Side-chain edits in a minibinder against a TlpA disulfide reductase

The site on this target, a TlpA disulfide reductase family protein from Roseobacteraceae, poses a mixed chemical problem. Its loops and helices present a tryptophan and small nonpolar side chains among several arginines, so a binder must cover greasy surface while accommodating positive charge. All structures and binding effects described here are predicted by computer, not measured.

Target sequence: MRHALSATIYILAAVMANTGSADVSALLTGDMDGIERPEGTPEALAPEAEVARLDGGTARLSDWSGRPVLLNFWATWCAPCREEMPSLAALAADPESAGNVAVVTVASGRNAPPAVERFLSETGAGDLPVLLDADRILSRTAGVRQLPLTIILDGSGREIGRLSGIADWNGEDARALLSEVAAMGTGG

Starting binder sequence: MRRIRVPAEAVDAEPDEGVEYEGRQVRLFPEPGRILRGRTADGRRYRFRILDYDVDRDTLLLEEIPQ

The two are predicted to dock like this:
Amino acid sequence: MRHALSATIYILAAVMANTGSADVSALLTGDMDGIERPEGTPEALAPEAEVARLDGGTARLSDWSGRPVLLNFWATWCAPCREEMPSLAALAADPESAGNVAVVTVASGRNAPPAVERFLSETGAGDLPVLLDADRILSRTAGVRQLPLTIILDGSGREIGRLSGIADWNGEDARALLSEVAAMGTGG
Amino acid sequence: MRRIRVPAEAVDAEPDEGVEYEGRQVRLFPEPGRILRGRTADGRRYRFRILDYDVDRDTLLLEEIPQ
Repeated sequence: MRHALSATIYILAAVMANTGSADVSALLTGDMDGIERPEGTPEALAPEAEVARLDGGTARLSDWSGRPVLLNFWATWCAPCREEMPSLAALAADPESAGNVAVVTVASGRNAPPAVERFLSETGAGDLPVLLDADRILSRTAGVRQLPLTIILDGSGREIGRLSGIADWNGEDARALLSEVAAMGTGG
Repeated sequence: MRRIRVPAEAVDAEPDEGVEYEGRQVRLFPEPGRILRGRTADGRRYRFRILDYDVDRDTLLLEEIPQ
């Protein structure tokens, strides 16, 4: 029994759905197999929240509107977060994917500034946007209970799915999923 | 099975007094596998497993494990 047959069936059904919020269920394979999908159509995640940026000032998640957002929650104490972060950095650095998805990271809770610097340096993630969620506004609204947590948002900031635990976000399965989300025009 | 709850921000902090454990100040550092390495100023070493993260309090529940 080949895994690809099931994926093909779901992909064809999504294409025949004639655009819009297509069903990406057929692409939840490999490392993406553990993605949990919300029931119904959720509202935009924390649309009013302003969160400090590591590089200064504040941001809202809508600052990345127009493309899907891969929103990654991490902390300096989280070794599995450290293990996966290089794949997020690599995905964001690849020109083919940079036009399809914005990678935004959230340091959940209080993290000592020197530890944040070491984390980013050790993982090669110094060029990624980093939101400092010291008051845990984003983390609580997202329902963070374990780290890492990665949430896929469409171009309007609505959750498409979430994954608890490590994934290779630069792997074939992740890139295929993110490319399909971007191509369906759910905000860009 | 010795367990303690610590502020998550105490991990890998500078300047770092560490957390109190067994009457000592223990500095905590992350290791692969949801493990924290502990070290005291006089060179005593500990290993802890992270059992839980409480996002509302920003704390970690740790359990000491063998070296």

Each variant is built on and compared with the template, the best design up to that point. The binder has 67 residues, and every residue named with a higher number belongs to the target.

The first variant, A8F+V11A, changes binder loop residues Ala8 and Val11, both of which lie against target Trp77. It comes out behind in the prediction, and the starting design remains the template. No reliable binding pose emerges. The phenylalanine may crowd the tryptophan or the alanine may leave it uncovered, but the two effects cannot be separated.

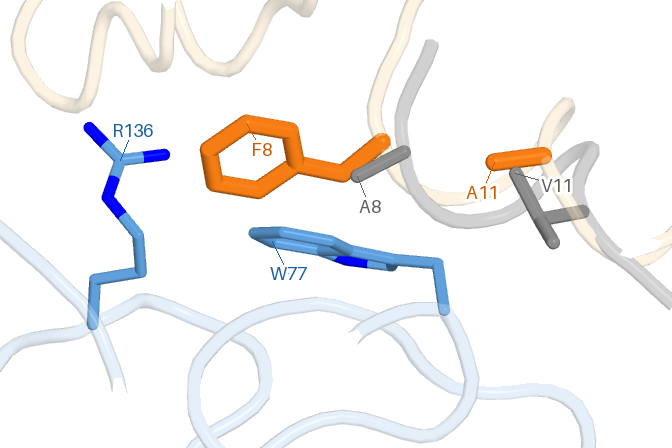
A8F and V11A near target Trp77 and Arg136, with old side chains gray, new ones orange and target residues blue. Here and below, any dashes link polar atoms that lie close in one sampled model; a bond that most other predictions lack is treated as absent in the text.

V11W+P30Y+R34F places aromatic rings at binder Val11 and Pro30, which contact Trp77, and at Arg34, which rests on target Pro80. Predicted binding is greatly reduced. The model cannot place this binder with confidence, perhaps because the rings need more room than the surface around Trp77 allows.

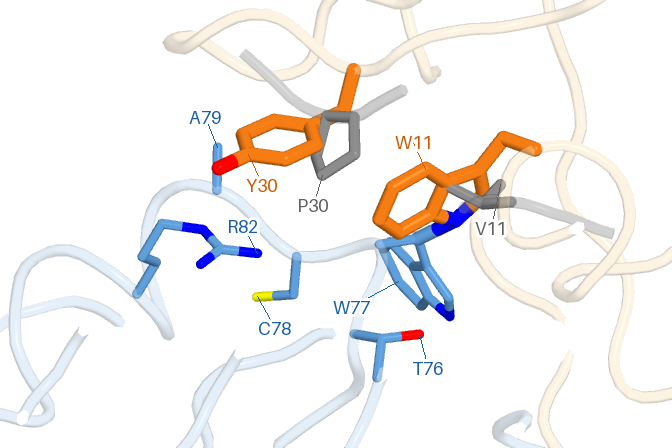
V11W and P30Y with target Thr76, Trp77, Cys78, Ala79 and Arg82.

In V11R+A13F+Y53L, the replaced binder residues are Val11 and Tyr53, both against Trp77, and Ala13, which only grazes target Ala112. The variant is inferior by the score and also lacks a dependable pose. A charge in a nonpolar patch and the loss of the ring at position 53 are both plausible costs.

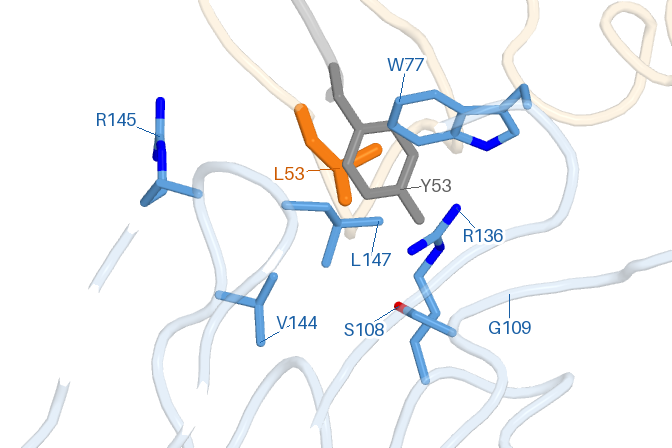
Y53L among target residues including Trp77, Arg136, Val144 and Leu147.

D12N+D56Y removes two acids from binder loops. Asp12 contacts target Ala115 and forms a salt bridge and a backbone hydrogen bond with Arg118, while Asp56 pairs with Arg140 and hydrogen-bonds through its backbone to Arg136 and Arg140. This variant is more likely to bind, by the model, and becomes the template. Asn12 only brushes Thr76 and Arg118, and Tyr56 lies against Arg140 while keeping the bond to Arg136. Binder Tyr53 now reaches Val144, and Val55 reaches Arg136 and Ser139. The added packing may outweigh the lost salt bridges, though neither edit can be credited alone.

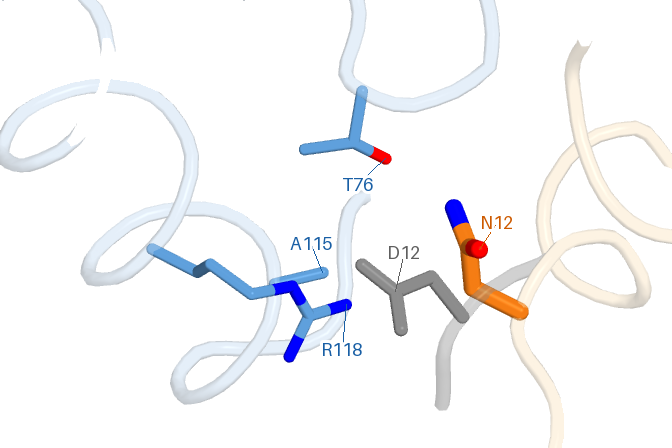
D12N beside target Thr76, Ala115 and Arg118.

P32A alters a binder strand where the proline makes only glancing contact with target Ala79. Predicted binding is improved, and the edit is carried forward. Ala32 is just as peripheral, and binder Arg34 loses a hydrogen bond to the backbone of Leu147, so the contacts do not explain the gain. Alanine may simply suit the strand backbone better than proline.

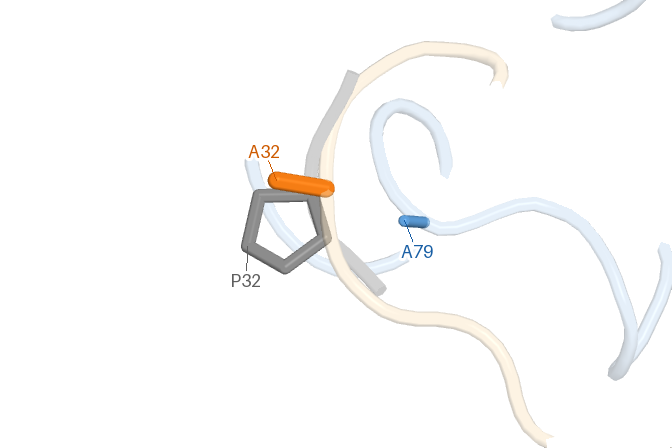
P32A next to target Ala79.

A8V+Y53W+Y56D enlarges binder Ala8, which touches Trp77, and Tyr53, which touches Trp77 and Val144. It also restores aspartate in place of Tyr56, which contacts Arg136 and Arg140. The combination comes out ahead in the prediction and is the new template. Val8 spans Trp77 and Arg110, and Trp53 extends from Trp77 across Val144, Arg145, Gln146 and Leu147, whereas Asp56 makes no lasting contact.

Elsewhere in the binder, Glu9 gains a salt bridge with Arg110 and Asn12 a backbone hydrogen bond to Arg118. Val55 trades Ser139 and Arg140 for Arg145, and Arg34 loses a hydrogen bond to Gln146. The broad indole ring is a likely contributor, although this variant does not isolate it.

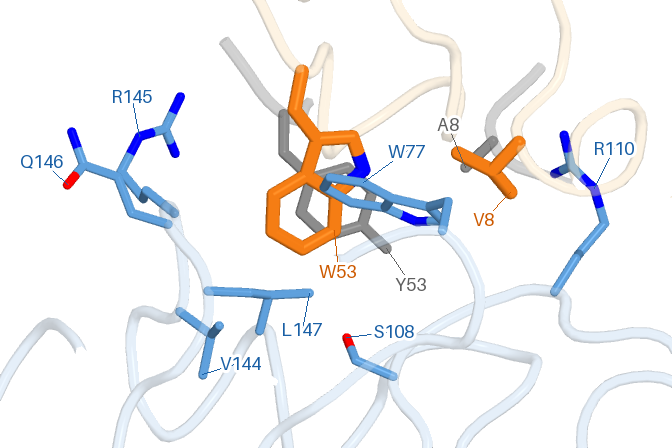
Y53W and A8V with target Trp77, Arg110 and the stretch from Val144 to Leu147.

N12F replaces binder Asn12, which hydrogen-bonds to the backbone of Thr76 and, through its own backbone, to Arg118. By the model, the variant is less likely to bind. Phe12 lies against Thr76, Arg82, Ala115 and Arg118 but makes neither bond. Wider contact apparently does not make up for lost hydrogen bonding in this polar corner.

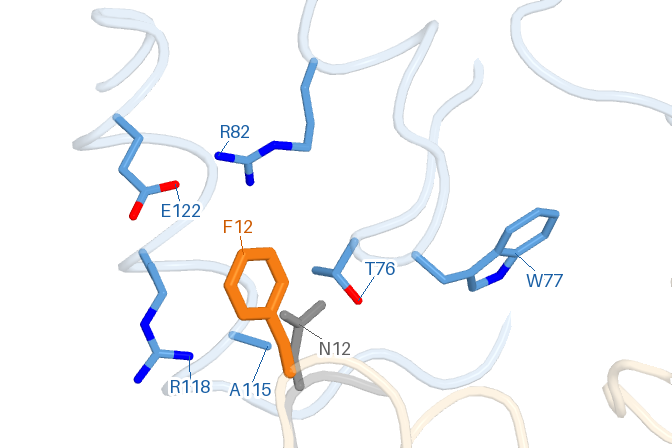
N12F among target residues including Thr76, Arg82, Ala115 and Arg118.

P30L+L36M changes binder strand residues Pro30, which sits on Trp77 and Ala79, and Leu36, which skims Trp77. The pair is far inferior by the score. Leu30 keeps the proline's contacts and adds Arg82, while Met36 has no stable partner. Binder Asn12, Glu14 and Glu31 gain contacts with Ala115, Pro114 and Arg82, respectively, but Ile50 leaves Trp77 and Asn12 loses its bond to Thr76. This pattern suggests that the binder shifts into a poorer fit around the tryptophan.

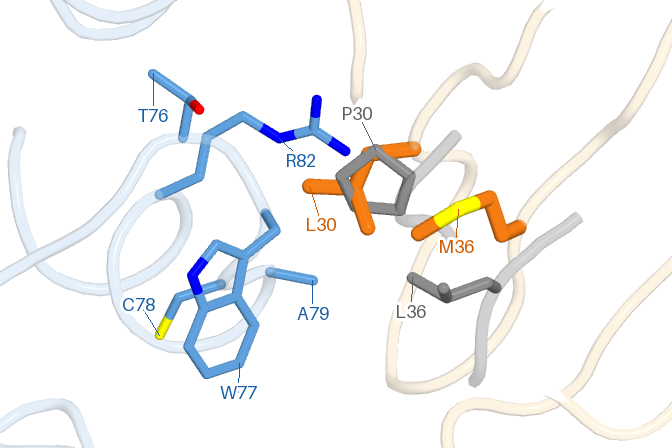
P30L and L36M near target Thr76, Trp77, Ala79 and Arg82.

W53A cuts binder Trp53, which covers Trp77 and the Val144 to Leu147 loop, down to a methyl group. The variant falls far behind in the prediction. Ala53 touches only Trp77, and binder Val55 loses Arg145, although Asp58 gains contact with Gly109. This single edit supports the inference that the large ring secures the binder to that target loop.

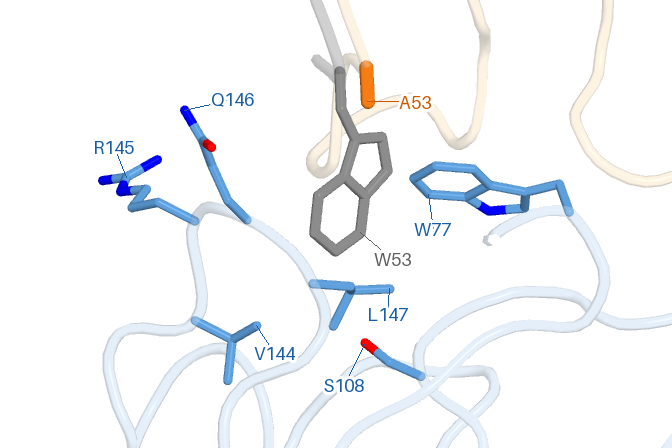
W53A facing target Trp77, Ser108 and Val144 through Leu147.

E9S shortens and neutralizes binder Glu9, which lies along target Arg110 and forms a salt bridge with it. Predicted binding is sharply reduced. Ser9 hardly reaches the arginine, and binder Arg57 and Asp58 lose their backbone hydrogen bonds to it. Asn12 loses its bond to Arg118 while gaining contact with Ala115. The glutamate probably holds Arg110 in position for the other binder loop.

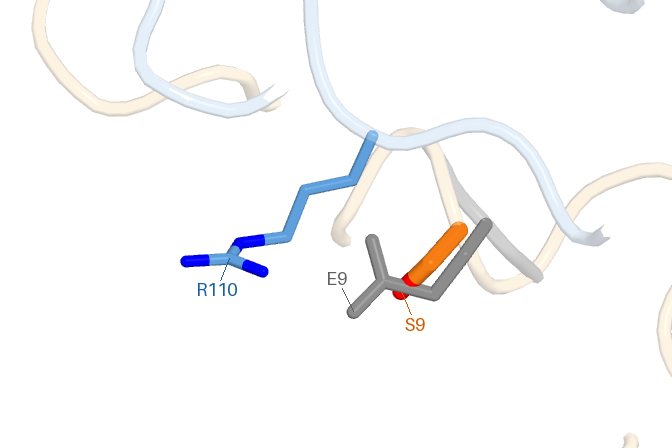
E9S beside target Arg110.

R57V substitutes binder Arg57, a loop residue whose backbone hydrogen-bonds to Arg110. Predicted binding is essentially unchanged, and the edit is not adopted. Val57 makes the same bond, as expected for a contact that does not use the side chain.

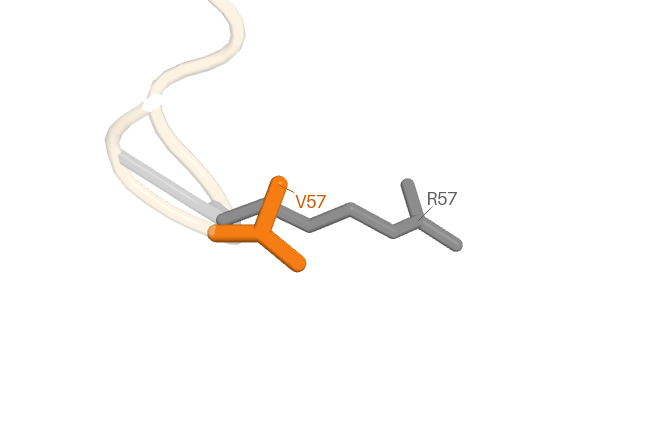
R57V, with no target residue close enough to be drawn.

E31I+W53Y+R57H edits binder Glu31, at the fringe of Ala79, together with Trp53, on Trp77 and Val144 to Leu147, and Arg57, bonded to Arg110. The variant comes out behind in the prediction. Ile31 and His57 keep their predecessors' contacts. Tyr53 retains Trp77 and hydrogen-bonds to Arg136 but gives up the Val144 to Leu147 loop. The smaller ring is the likeliest cause, consistent with W53A, though the other edits may contribute.

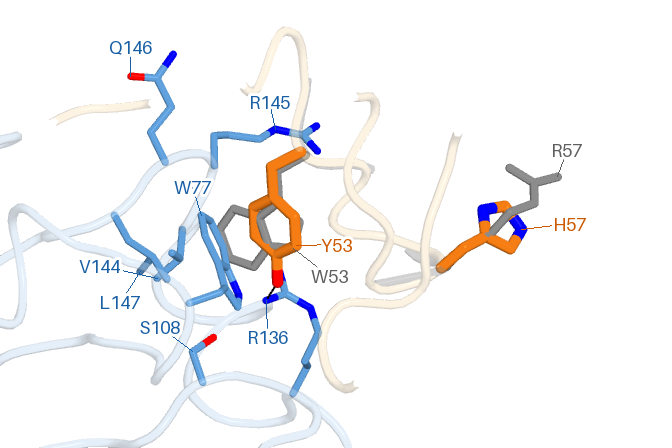
W53Y and R57H with target Trp77, Arg136 and Val144 through Leu147.

P30R+E31V+I50E changes binder Pro30, against Trp77 and Ala79, Glu31, just touching Ala79, and Ile50, against Trp77. The model finds this variant much less likely to bind and yields no trustworthy pose. Arginine and glutamate are costly to bury, so they plausibly spoil the nonpolar surroundings of the tryptophan.

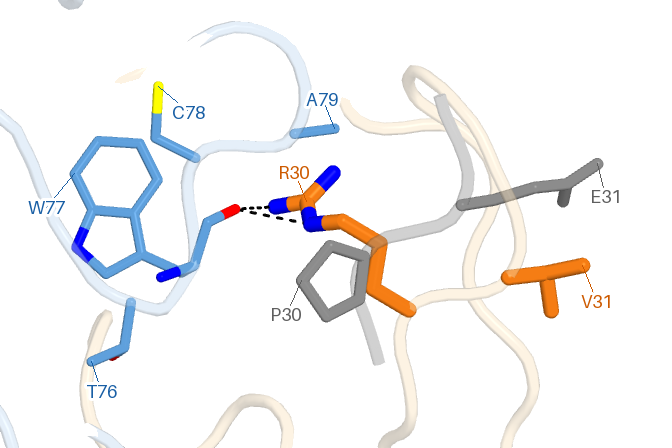
P30R and E31V near target Thr76, Trp77, Cys78 and Ala79.

V11L+A32R lengthens binder Val11, which contacts Trp77, and Ala32, which grazes Ala79. By the score it is far inferior. Both new residues keep the same partners, so the contacts leave the drop unexplained. Leucine may fit less snugly than valine, or the added positive charge may be unwelcome near an arginine-rich surface.

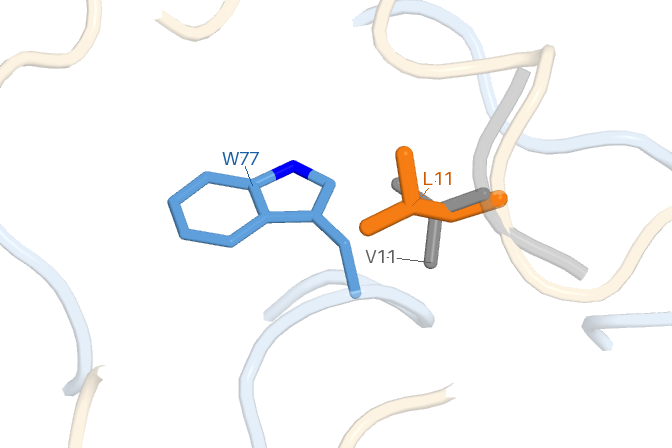
V11L against target Trp77.

L60W enlarges binder Leu60, a strand residue that rests on Trp77. Predicted binding is strongly reduced, and no convincing pose is found. The space that holds leucine is probably too tight for an indole ring.

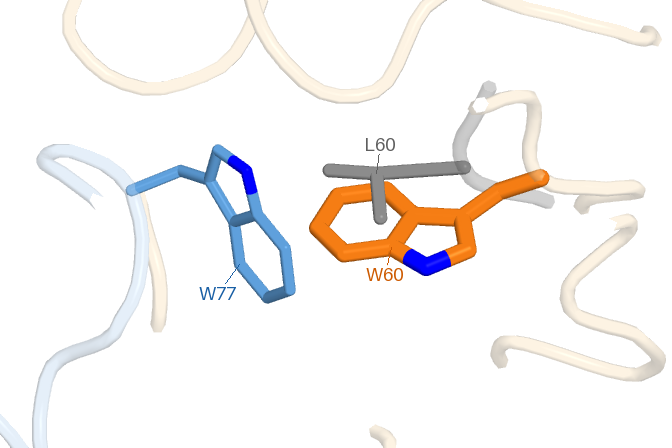
L60W beside target Trp77.

The best design overall is the template produced by A8V+Y53W+Y56D. It differs from the start by A8V+D12N+P32A+Y53W, since position 56 has returned to aspartate. It comes out far ahead of the starting design in the prediction, and its interface is modelled with confidence.

Final binder sequence: MRRIRVPVEAVNAEPDEGVEYEGRQVRLFPEAGRILRGRTADGRRYRFRILDWDVDRDTLLLEEIPQ

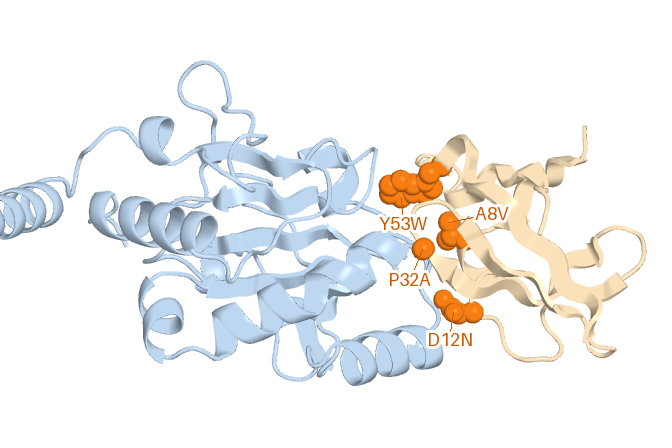
The whole final complex, with the target pale blue, the binder pale orange and the side chains that differ from the start as orange spheres.

The predictions favor a close, nonpolar fit around target Trp77, supplied by binder Val8, Val11, Pro30, Ile50, Trp53 and Leu60. Position 53 does best with tryptophan, which also covers target Val144 to Leu147. The others appear to suit compact aliphatic side chains, although among them only position 60 is tested alone.

At the polar rim, the predictions favor glutamate at binder position 9 for target Arg110, which also hydrogen-bonds with binder residues 57 and 58. Position 12 prefers asparagine to phenylalanine, bonding to Thr76 and Arg118, and the backbone of binder Val55 bonds to Arg136. Alanine is preferred to proline at position 32, while position 57 tolerates valine. Not every target arginine seems to need an acidic partner. The changes to avoid, by the model, are shrinking Trp53, removing the Glu9 salt bridge, and adding charge or further bulk around Trp77.